This page follows an antibody Fv, made of a heavy and a light variable domain, against the YcgL domain-containing protein IMCC3088_283 from Bacteria. All structures and outcomes here were computed, not measured: each verdict on binding is a prediction resting on a modeled interface. Residues are numbered sequentially along each chain.

Target sequence: MLTQIYASDRKPGYYLYVPKDANLQDLPEALIKPLGALRKSLLLMITPAQKLANADPVKVLESLTERGFYLQLPPKDDPLEALYS

Starting design, heavy then light chain: VH: DVQLQESGPSLVKPSQTLSLTCSVTGDSITSGSWSWIRKFPGNRLEYMGYVLFTGSTNYNPSLKSRISITRDTSKNQYYLDLNSVTTEDTATYYCANLRMGYWGQGTLVTVSA VL: DIVLTQSPATLSVTPGNSVSLSCRASQSVIGYLHWYQQKSHESPRLLIKAFGQRASGIPSRFSGSGSGTDFTLSINSVETEDFGMYFCQQDESDPYTFGGGTKLEIK

Backbone model:
């Protein structure tokens, strides 16, 4: 599934996955409002075999299909590893 | 219209395997997550496990290795096997897609000598 | 396992009054909490989906609120058809779990 990933400025390390053509205004306010401003981060074709750093791609696809979104939280033990590369 | 229907025996002897079928119409089990839930006497609900659209399963640890959930995508059916049953397994068994709110009618299974 | 504690166990109400049912999680489920109604001899009926979304065909007198560990189902102007059992359910973490239920009964 072609998936647009958004980063939350208010909650660093939180990412919102939606189908590419999703209208964010159709998502629940209780999901969106705490995230504040969202900026496009990555556009990715997700398949069951797609490796994701902090998510199971099968669970992501199931959530996108049945809920219309997937919310990724930061891992507790990985705050700054991206800065070391 | 999505419909789920449980089928199987209503009486099972202790130590045997309880086997149930969920027949799904109006949606494909190759999309989403498909679960088994049971309701004990006294209105306590227990999540038993699910099978995902890929065939991957997840089981409640309380059932340990007694549970198996399988599927036949060509029949659009998925199955519950619960091994080594006791009278404590007497319950109404439901098949469901919990996220979409689709539930079967439920089938009462009594475990008795 | 995430334990969902529902309170009160029984709630008696006169039709036309409003009520709130509580569900408290032992750890955060973020917003991944659902509410079901189950009447005698019926299958559970989904009322509220994750993040407080009312399910299709559910009357607007039902609403869900809360996040993290504390969640509320509100029923404005209870109707006679609303009496029965109410369960919360989380699907944030495996295994998925249900609350013990609240019985809504006529006063």
């Amino acid at each position: 599934m072609l998936t647009q990933i958004y980063a939350s400025d208010r909650k660093p390390g939180y990412y919102l996955y939606v189908p590419k053509d999703a209208n964010l205004q159709d998502l629940p306010e209780a999901l969106i409002k705490p995230l504040g401003a969202l900026r496009k981060s990555l556009l990715l074709m997700i398949t069951p075999a797609q490796k994701l750093a902090n998510a199971d791609p099968v669970k992501v696809l199931e959530s996108l299909t049945e809920r219309g979104f997937y919310l990724q939280l930061p891992p507790k033990d990985d705050p700054l590893e991206a800065l070391y590369s | 219209d999505v419909q789920l229907q449980e089928s199987g025996p209503s009486l099972v002897k202790p130590s045997q395997t309880l086997s149930l079928t969920c027949s799904v119409t109006g949606d494909s089990i190759t999309s989403g997550s498909w679960s088994w839930i049971r309701k004990f006497p006294g209105n306590r609900l227990e999540y038993m496990g699910y099978v995902l659209f890929t065939g991957s399963t997840n089981y409640n640890p309380s059932l340990k290795s007694r549970i198996s959930i399988t599927r036949d995508t060509s029949k659009n059916q998925y199955y519950l096997d619960l091994n080594s049953v006791t009278t404590e397994d007497t319950a109404t068994y439901y098949c469901a897609n919990l996220r979409m709110g689709y539930w079967g009618q439920g089938t009462l299974v009594t475990v008795s000598a | 396992d995430i334990v969902l504690t529902q309170s009160p166990a029984t709630l008696s109400v006169t039709p036309g009054n409003s009520v709130s049912l509580s569900c408290r999680a032992s750890q955060s489920v973020i917003g991944y909490l659902h509410w079901y109604q189950q009447k005698s001899h019926e299958s559970p009926r989904l009322l509220i989906k994750a993040f407080g979304q009312r399910a299709s065909g559910i009357p607007s007198r039902f609403s869900g609120s809360g996040s993290g560990t504390d969640f509320t189902l509100s029923i404005n102007s209870v109707e006679t058809e609303d009496f029965g059992m109410y369960f919360c359910q989380q699907d944030e973490s495996d295994p998925y779990t249900f609350g013990g239920g609240t019985k809504l009964e006529i006063k």

In the starting model, the heavy chain sat over a target helix. Heavy Phe53 and Leu52 covered target Val58, with Phe53 also reaching Leu61 and Glu62. Heavy Arg99 formed a salt bridge with Glu62, while the backbone of heavy Ser33 and the residue Asn97 hydrogen-bonded to Glu66. The light chain covered a more nonpolar patch: its Phe51 lay against target Pro28, Ala30, Leu31 and Phe69, and its Ile30 against Leu73. Light Asp91 and Asp94 formed salt bridges with target Arg67 and Lys59. This design was the first baseline.

## Mutant 1: heavy 52 and 99, light 94

The substitutions were heavy Leu52 to Phe (CDR-H2), heavy Arg99 to Val (CDR-H3) and light Asp94 to Arg (CDR-L3). Leu52 had rested on target Val58, Arg99 had paired with Glu62 while lying close to the similarly charged Arg67, and Asp94 had paired with Lys59.

The trio was evaluated for its effect on binding to the target, and the predicted call was strongly unfavorable. The baseline was kept. The model could not place the mutant reliably, so its new contacts were unknown. A likely factor was charge: neither Val99 nor Arg94 could replace the salt bridge its predecessor had made.

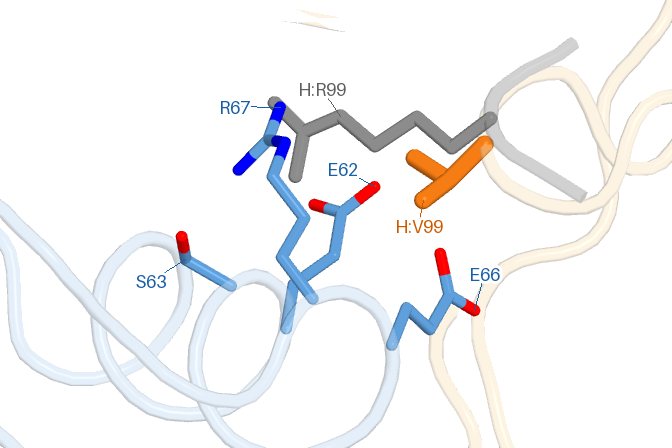
Heavy Arg99 to Val, with the old side chain in gray, the new one in orange and target Glu62, Ser63, Glu66 and Arg67 in blue. Each close-up shows one of several predicted models, with close polar atoms joined by dashes; only those that persist from model to model count as bonds in the text.

## Mutant 2: heavy 33, 50 and 99

This mutant combined heavy Ser33 to Gly (CDR-H1), Tyr50 to Arg (CDR-H2) and Arg99 to Lys (CDR-H3). Ser33 had touched target Glu62 and used its backbone to hydrogen-bond to Glu66. Tyr50 had hydrogen-bonded to Lys59, and Arg99 had paired with Glu62.

With these substitutions introduced into the binder, binding to the target was predicted to improve, and the mutant became the new baseline. Gly33 kept the backbone hydrogen bond, Arg50 formed a salt bridge with Glu62, and Lys99 kept its own while also touching Glu66. Heavy Phe53 gained contact with Pro48. The extra positive charge beside acidic Glu62 may have helped, but the three changes were not separated.

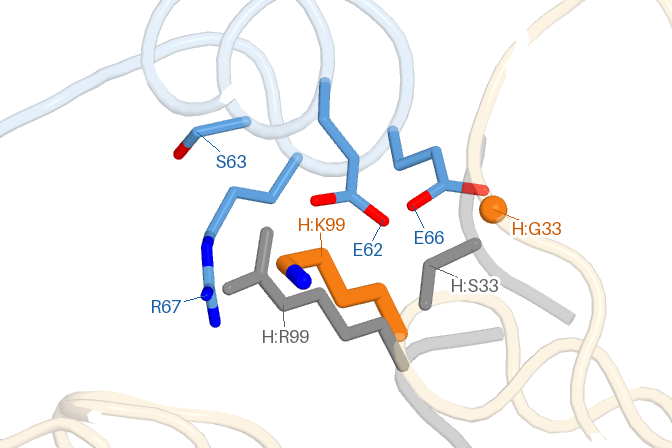
Heavy Arg99 to Lys and Ser33 to Gly, near target Glu62, Ser63, Glu66 and Arg67.

## Mutant 3: light 94

Light Asp94 to Glu, in CDR-L3, was tested alone. In the current baseline Asp94 no longer held a lasting contact with the target, though it had paired with Lys59 in the starting design.

With Glu94 in place, the binder appeared, by prediction, to underperform the baseline, which was retained. Glu94 made no lasting target contact either, and the backbone of heavy Gly33 gained a hydrogen bond to Glu62. Those contacts did not explain the loss; the longer acidic side chain simply scored as a poorer fit.

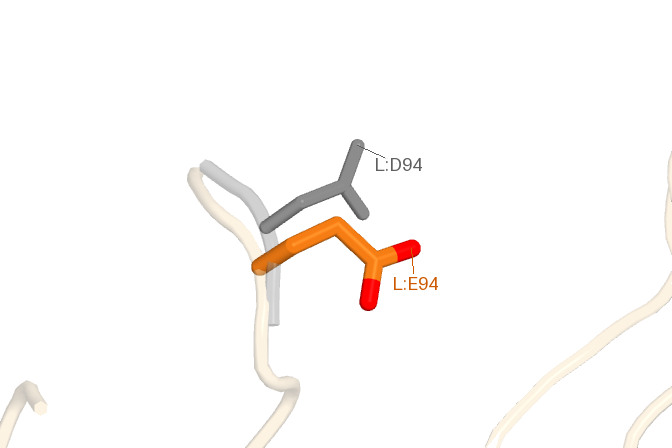
Light Asp94 to Glu, with no target residue close enough to be drawn.

## Mutant 4: heavy 33 and 53, light 53

Heavy Gly33 to Tyr (CDR-H1), heavy Phe53 to Trp (CDR-H2) and light Gln53 to Met (CDR-L2) were introduced together. Gly33 had offered its backbone to target Glu66. Heavy Phe53 had covered Pro48, Val58, Leu61 and Glu62, and light Gln53 had rested on Pro28.

The trio was evaluated for its effect on binding, and the predicted call was strongly unfavorable. The baseline did not change. No trustworthy placement emerged, so the replacement contacts could not be read. Tyr33 and Trp53 both added bulk, and crowding was a plausible cause, though no single substitution could be blamed.

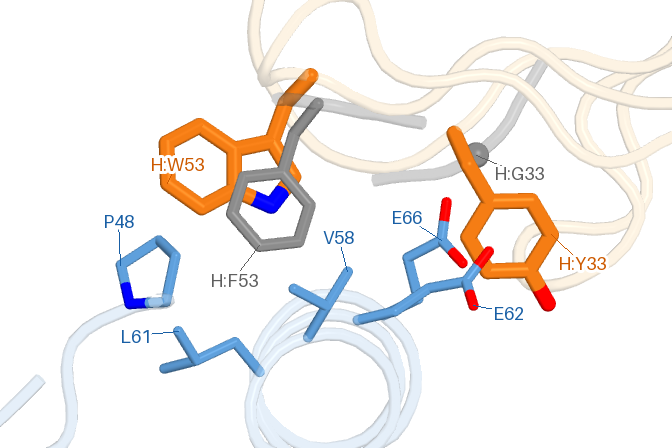
Heavy Phe53 to Trp and Gly33 to Tyr, laid onto the earlier design's pose beside target Pro48, Val58, Leu61, Glu62 and Glu66.

## Mutant 5: heavy 99

Heavy Lys99 to Glu, in CDR-H3, was a single substitution that reversed a charge. Lys99 had formed a salt bridge with target Glu62 and lain against Glu66 and Arg67.

With Glu99 introduced into the binder, binding to the target was predicted to weaken greatly, so the baseline stood. Glu99 still lay against Glu66 and Arg67 and now paired with Arg67. Heavy Gly33 gained a backbone hydrogen bond to Glu62, and light Glu92 touched Leu73. These gains evidently did not compensate, probably because Glu99 put a negative charge near acidic Glu62 and Glu66.

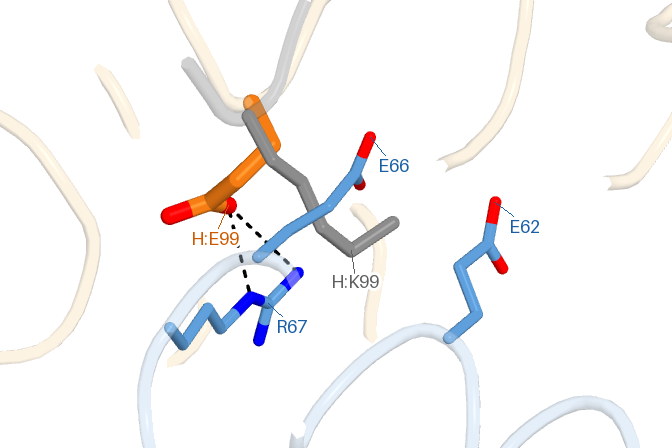
Heavy Lys99 to Glu, near target Glu62, Glu66 and Arg67.

## Mutant 6: heavy 53, light 32 and 92

The substitutions were heavy Phe53 to His (CDR-H2), light Tyr32 to Ile (CDR-L1) and light Glu92 to Tyr (CDR-L3). Phe53 had covered target Pro48, Val58, Leu61 and Glu62. Tyr32 had lain against Arg67 and hydrogen-bonded to the backbone of Leu71, while Glu92 had no lasting contact.

With all three in place, the binder appeared, by prediction, to fall far short of the baseline, which was carried on. Its pose was too uncertain to show what the new residues touched. Histidine is more polar than phenylalanine and probably suited the nonpolar surface less well, but the light-chain changes may also have contributed.

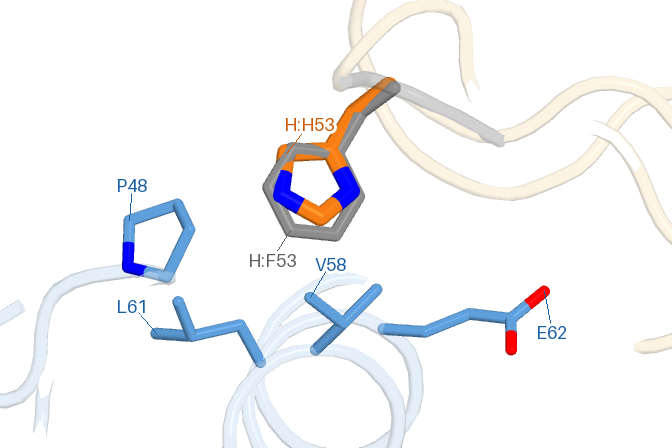
Heavy Phe53 to His, laid onto the earlier design's pose beside target Pro48, Val58, Leu61 and Glu62.

## Mutant 7: heavy 99 and 100

Two neighbors in CDR-H3 changed: heavy Lys99 to Arg and Met100 to Lys. Lys99 had paired with target Glu62 and touched Glu66 and Arg67; Met100 had rested on Glu66.

The pair was evaluated for its effect on binding, and the predicted call was neutral. The baseline was left unchanged. Arg99 formed salt bridges with both Glu62 and Glu66, whereas Lys100 only grazed Glu66. Keeping a positive charge at 99 likely preserved the main interaction there.

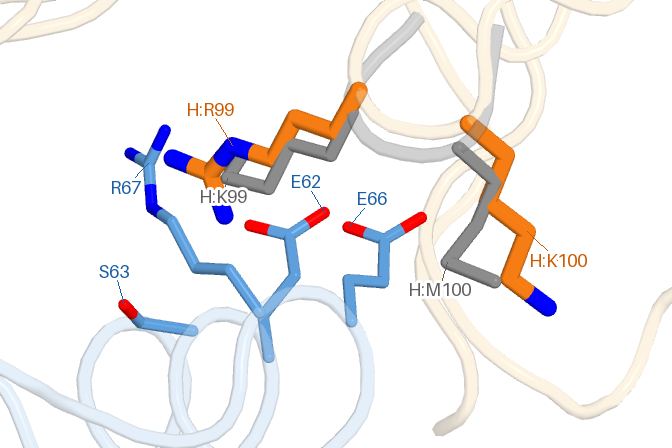
Heavy Lys99 to Arg and Met100 to Lys, near target Glu62, Ser63, Glu66 and Arg67.

## Mutant 8: heavy 31, 33 and 52

This mutant carried heavy Ser31 to Gly and Gly33 to Ala in CDR-H1, with Leu52 to Arg in CDR-H2. Ser31 had brushed target Thr65 and Glu66, Gly33 had made its backbone hydrogen bond to Glu66, and Leu52 had lain against Val58 and Glu62.

With these substitutions introduced, binding to the target was predicted to weaken, and the baseline remained in use. Gly31 lost its slight contact. Ala33 kept the backbone bond and touched Glu62, while Arg52 added a salt bridge with Glu62. However, heavy Phe53 lost Pro48 and Val58, and Thr54 lost Val58. That lost nonpolar contact may have outweighed the new charge pairing.

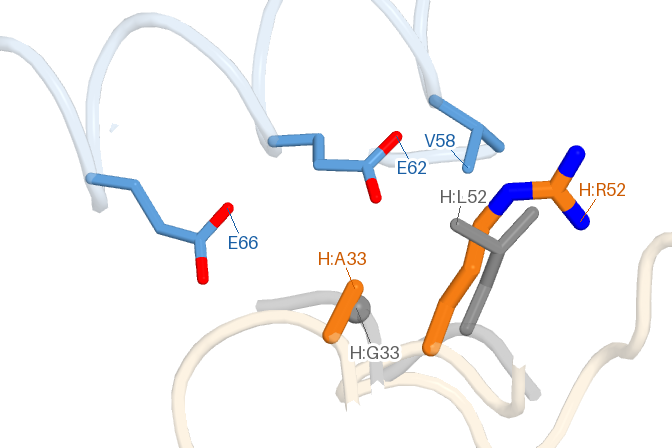
Heavy Leu52 to Arg and Gly33 to Ala, near target Val58, Glu62 and Glu66.

## Mutant 9: heavy 33, light 51

Heavy Gly33 to Arg (CDR-H1) was paired with light Phe51 to Tyr (CDR-L2). Gly33 had hydrogen-bonded to target Glu66 through its backbone. Phe51 had covered Pro28, Ala30, Leu31, Phe69 and Leu71.

With both in place, the binder appeared, by prediction, to underperform the baseline by a wide margin; the earlier design was kept. The modeled placement was unreliable, leaving the new contacts unresolved. Arg33 was far larger than glycine, so crowding was a possible cause, but the effect of Tyr51 was not isolated.

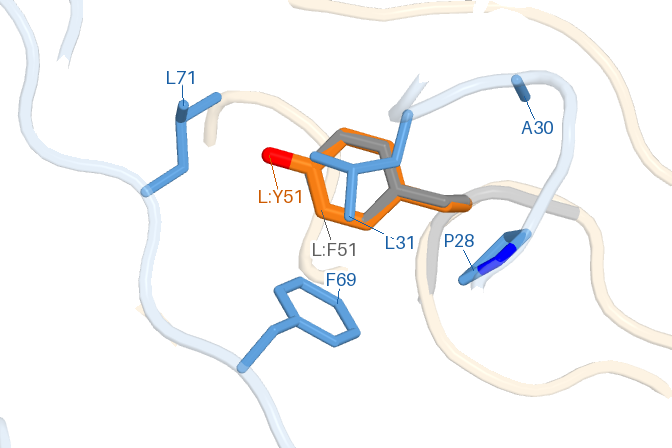
Light Phe51 to Tyr, near target Pro28, Ala30, Leu31, Phe69 and Leu71.

## Mutant 10: heavy 31, light 53

Heavy Ser31 to Arg (CDR-H1) was combined with light Gln53 to Ala (CDR-L2). Ser31 had brushed target Thr65 and Glu66, and Gln53 had rested on Pro28.

The pair was evaluated for its effect on binding, and the predicted call was favorable, making this the new baseline. Arg31 still only brushed Thr65 and Glu66, and Ala53 still rested on Pro28. The contacts therefore did not account for the gain. A positive charge near Glu66 may have helped, but neither substitution was tested alone.

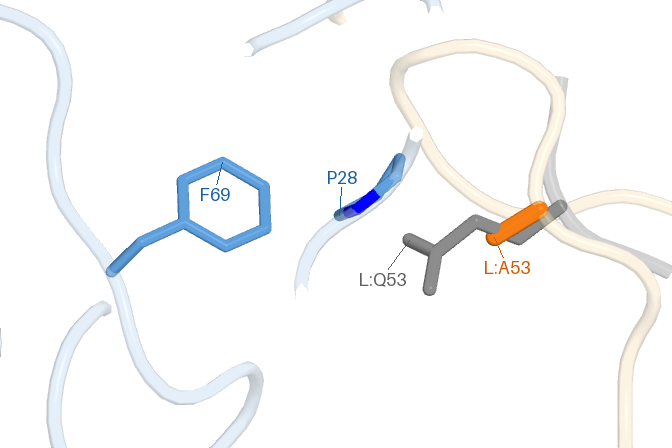
Light Gln53 to Ala, near target Pro28 and Phe69.

## Mutant 11: heavy 32

Heavy Gly32 to Ile, in CDR-H1, was tested alone. Gly32 had made only slight contact with target Glu62, Thr65 and Glu66.

With Ile32 introduced into the binder, binding to the target was predicted to improve, and the baseline moved to this mutant. Ile32 lay firmly against Glu66, although heavy Leu52 lost contact with Glu62 and Lys99 lost its salt bridge there. The larger side chain probably filled space that glycine had left open.

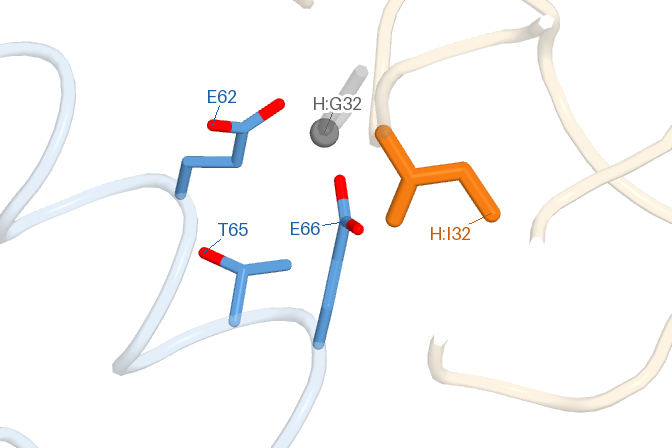
Heavy Gly32 to Ile, near target Glu62, Thr65 and Glu66.

## Mutant 12: light 53 and 96

Light Ala53 to Tyr (CDR-L2) and Tyr96 to Phe (CDR-L3) were introduced together. Ala53 had rested on target Pro28, and Tyr96 had brushed Glu62.

With both in place, the binder appeared, by prediction, to match the baseline, which was not replaced. Tyr53 kept Pro28 and hydrogen-bonded to the backbone of Asp26, while Phe96 lost its slight contact. The added hydrogen bond brought no clear net gain.

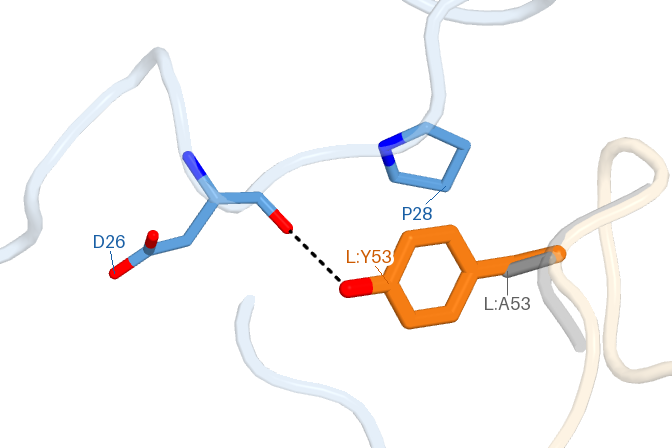
Light Ala53 to Tyr, near target Asp26 and Pro28.

## Mutant 13: heavy 33 and 53, light 32

The substitutions were heavy Gly33 to Ile (CDR-H1), heavy Phe53 to Leu (CDR-H2) and light Tyr32 to Ile (CDR-L1). Gly33 had made its backbone bond to target Glu66, and Phe53 had covered Pro48, Val58, Leu61 and Glu62. Tyr32 had touched Arg67 and hydrogen-bonded to the backbone of Leu71.

The trio was evaluated for its effect on binding, and the predicted call was unfavorable. The baseline held. Heavy Ile33 kept the backbone bond and touched Glu62, but Leu53 reached only Leu61. Light Ile32 kept Arg67 and lost the bond to Leu71. Light His34 and Ala50 gained contacts with Arg67, while heavy Ile32 lost Glu66 and Thr54 lost Pro48 and Val58. Leucine's smaller, nonaromatic side chain likely contributed to the reduced coverage.

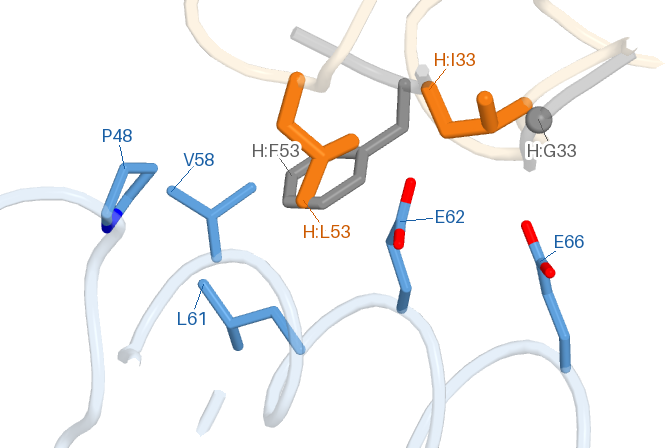
Heavy Phe53 to Leu and Gly33 to Ile, near target Pro48, Val58, Leu61, Glu62 and Glu66.

## Mutant 14: heavy 50 and 99

Heavy Arg50 to Tyr (CDR-H2) was joined by Lys99 to Leu (CDR-H3). Arg50 had formed a salt bridge with target Glu62. Lys99 had lain against Glu66 and Arg67, close to the latter's like charge.

With both introduced, binding to the target was predicted to weaken greatly, and the baseline was retained. The model gave no dependable view of the new contacts. Loss of positive charge near Glu62 and Glu66 was a likely factor, but the two substitutions were not separated.

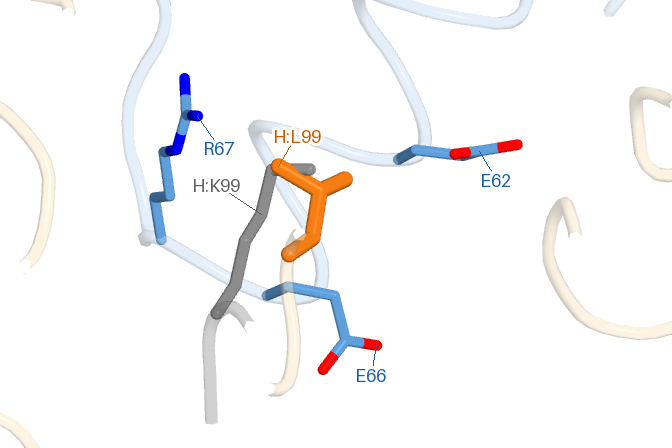
Heavy Lys99 to Leu, near target Glu62, Glu66 and Arg67.

## Mutant 15: heavy 33, 50 and 100

This mutant combined heavy Gly33 to Ser (CDR-H1), Arg50 to Tyr (CDR-H2) and Met100 to Lys (CDR-H3). Gly33 had made its backbone bond to target Glu66, Arg50 had paired with Glu62, and Met100 had rested on Glu66.

With all three in place, the binder appeared, by prediction, to match the baseline, which stayed in force. Ser33 kept the backbone bond and added hydrogen bonds to Glu62 and Glu66. Tyr50 hydrogen-bonded to Lys59, Lys100 stayed against Glu66, and Lys99 regained its salt bridge with Glu62. Light Ile30 and Phe51 gained Tyr84, while heavy Phe53 and Thr54 lost Pro48. The new polar contacts may have offset the loss of Arg50.

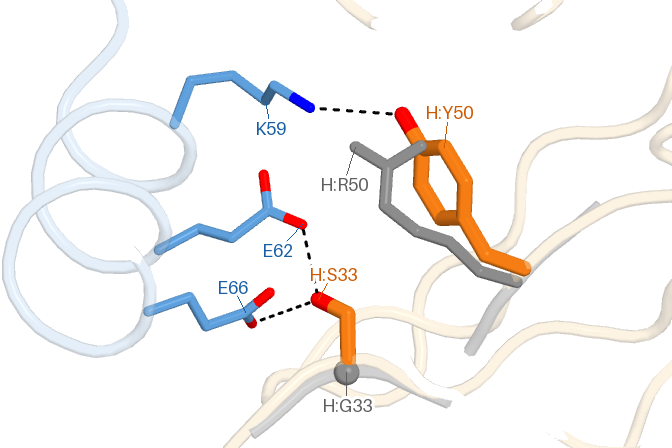
Heavy Gly33 to Ser and Arg50 to Tyr, near target Lys59, Glu62 and Glu66.

## Mutant 16: light 30 and 53

Light Ile30 to Leu (CDR-L1) and Ala53 to Leu (CDR-L2) were tested together. Ile30 had rested on target Leu73, and Ala53 on Pro28.

The pair was evaluated for its effect on binding, and the predicted call was neutral, so the baseline was unchanged. Leu30 still rested on Leu73 and Leu53 on Pro28. Both replacements were nonpolar, consistent with the same contacts being kept.

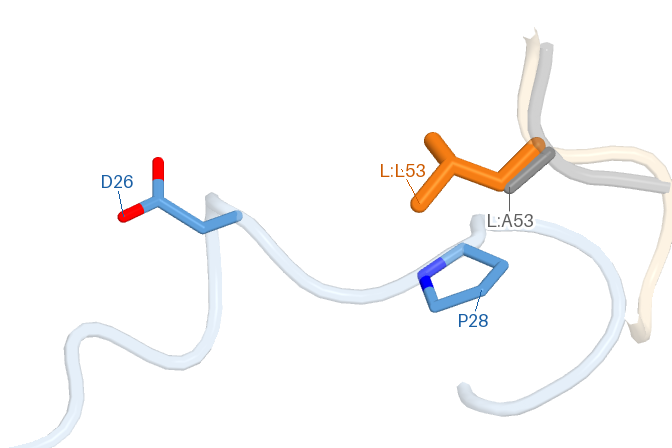
Light Ala53 to Leu, near target Asp26 and Pro28.

## The overall best

The best design was mutant 11, predicted to bind far better than the starting design. It carried heavy Arg31, Ile32, Gly33, Arg50 and Lys99, plus light Ala53.

Final design, heavy then light chain: VH: DVQLQESGPSLVKPSQTLSLTCSVTGDSITRIGWSWIRKFPGNRLEYMGRVLFTGSTNYNPSLKSRISITRDTSKNQYYLDLNSVTTEDTATYYCANLKMGYWGQGTLVTVSA VL: DIVLTQSPATLSVTPGNSVSLSCRASQSVIGYLHWYQQKSHESPRLLIKAFGARASGIPSRFSGSGSGTDFTLSINSVETEDFGMYFCQQDESDPYTFGGGTKLEIK

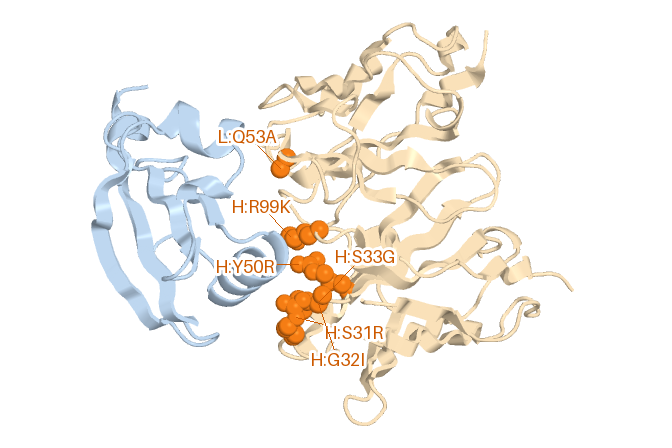
The whole final complex, with the target in pale blue, the binder in pale orange and the side chains that differ from the start as orange spheres.

## What this target wanted from a binder

The predictions favored positive charge facing target Glu62 and Glu66. At heavy 99, Lys and Arg both served, whereas Glu alone was strongly unfavorable; Val and Leu appeared only in failed combinations. Arg50 arrived in a favorable group, but Tyr50 was tolerated alongside Ser33 and Lys100, so Arg was not strictly required there.

Heavy 33 favored a small residue whose backbone could reach Glu66. Gly and Ser fared well, while Tyr, Arg and Ile appeared in losing groups, as did small Ala. Next to it, Ile32 had the clearest support, having improved the prediction alone. Arg31 was favorable only together with light Ala53.

Heavy Phe53 was best left as a broad, nonpolar aromatic over Pro48, Val58 and Leu61: Trp, His and Leu all came in losing combinations. Leu52 likewise had no successful replacement, though Phe and Arg were never tested there alone. Heavy Met100 could become Lys in two neutral combinations.

On the light chain, the predictions favored keeping Phe51 on the nonpolar patch and Tyr32 beside Arg67, although their replacements were tested only in groups. Asp94 was best kept, since even Glu alone was unfavorable. Asp91, paired with Arg67, and heavy Asn97, bonded to Glu66, were never varied. Light 53 was forgiving: Ala, Tyr and Leu performed similarly over Pro28, and Leu was also tolerated at light 30. The main things to avoid were negative charge at heavy 99, bulk at heavy 33 and loss of the aromatic at heavy 53, with the last two less certain because the evidence came from combinations.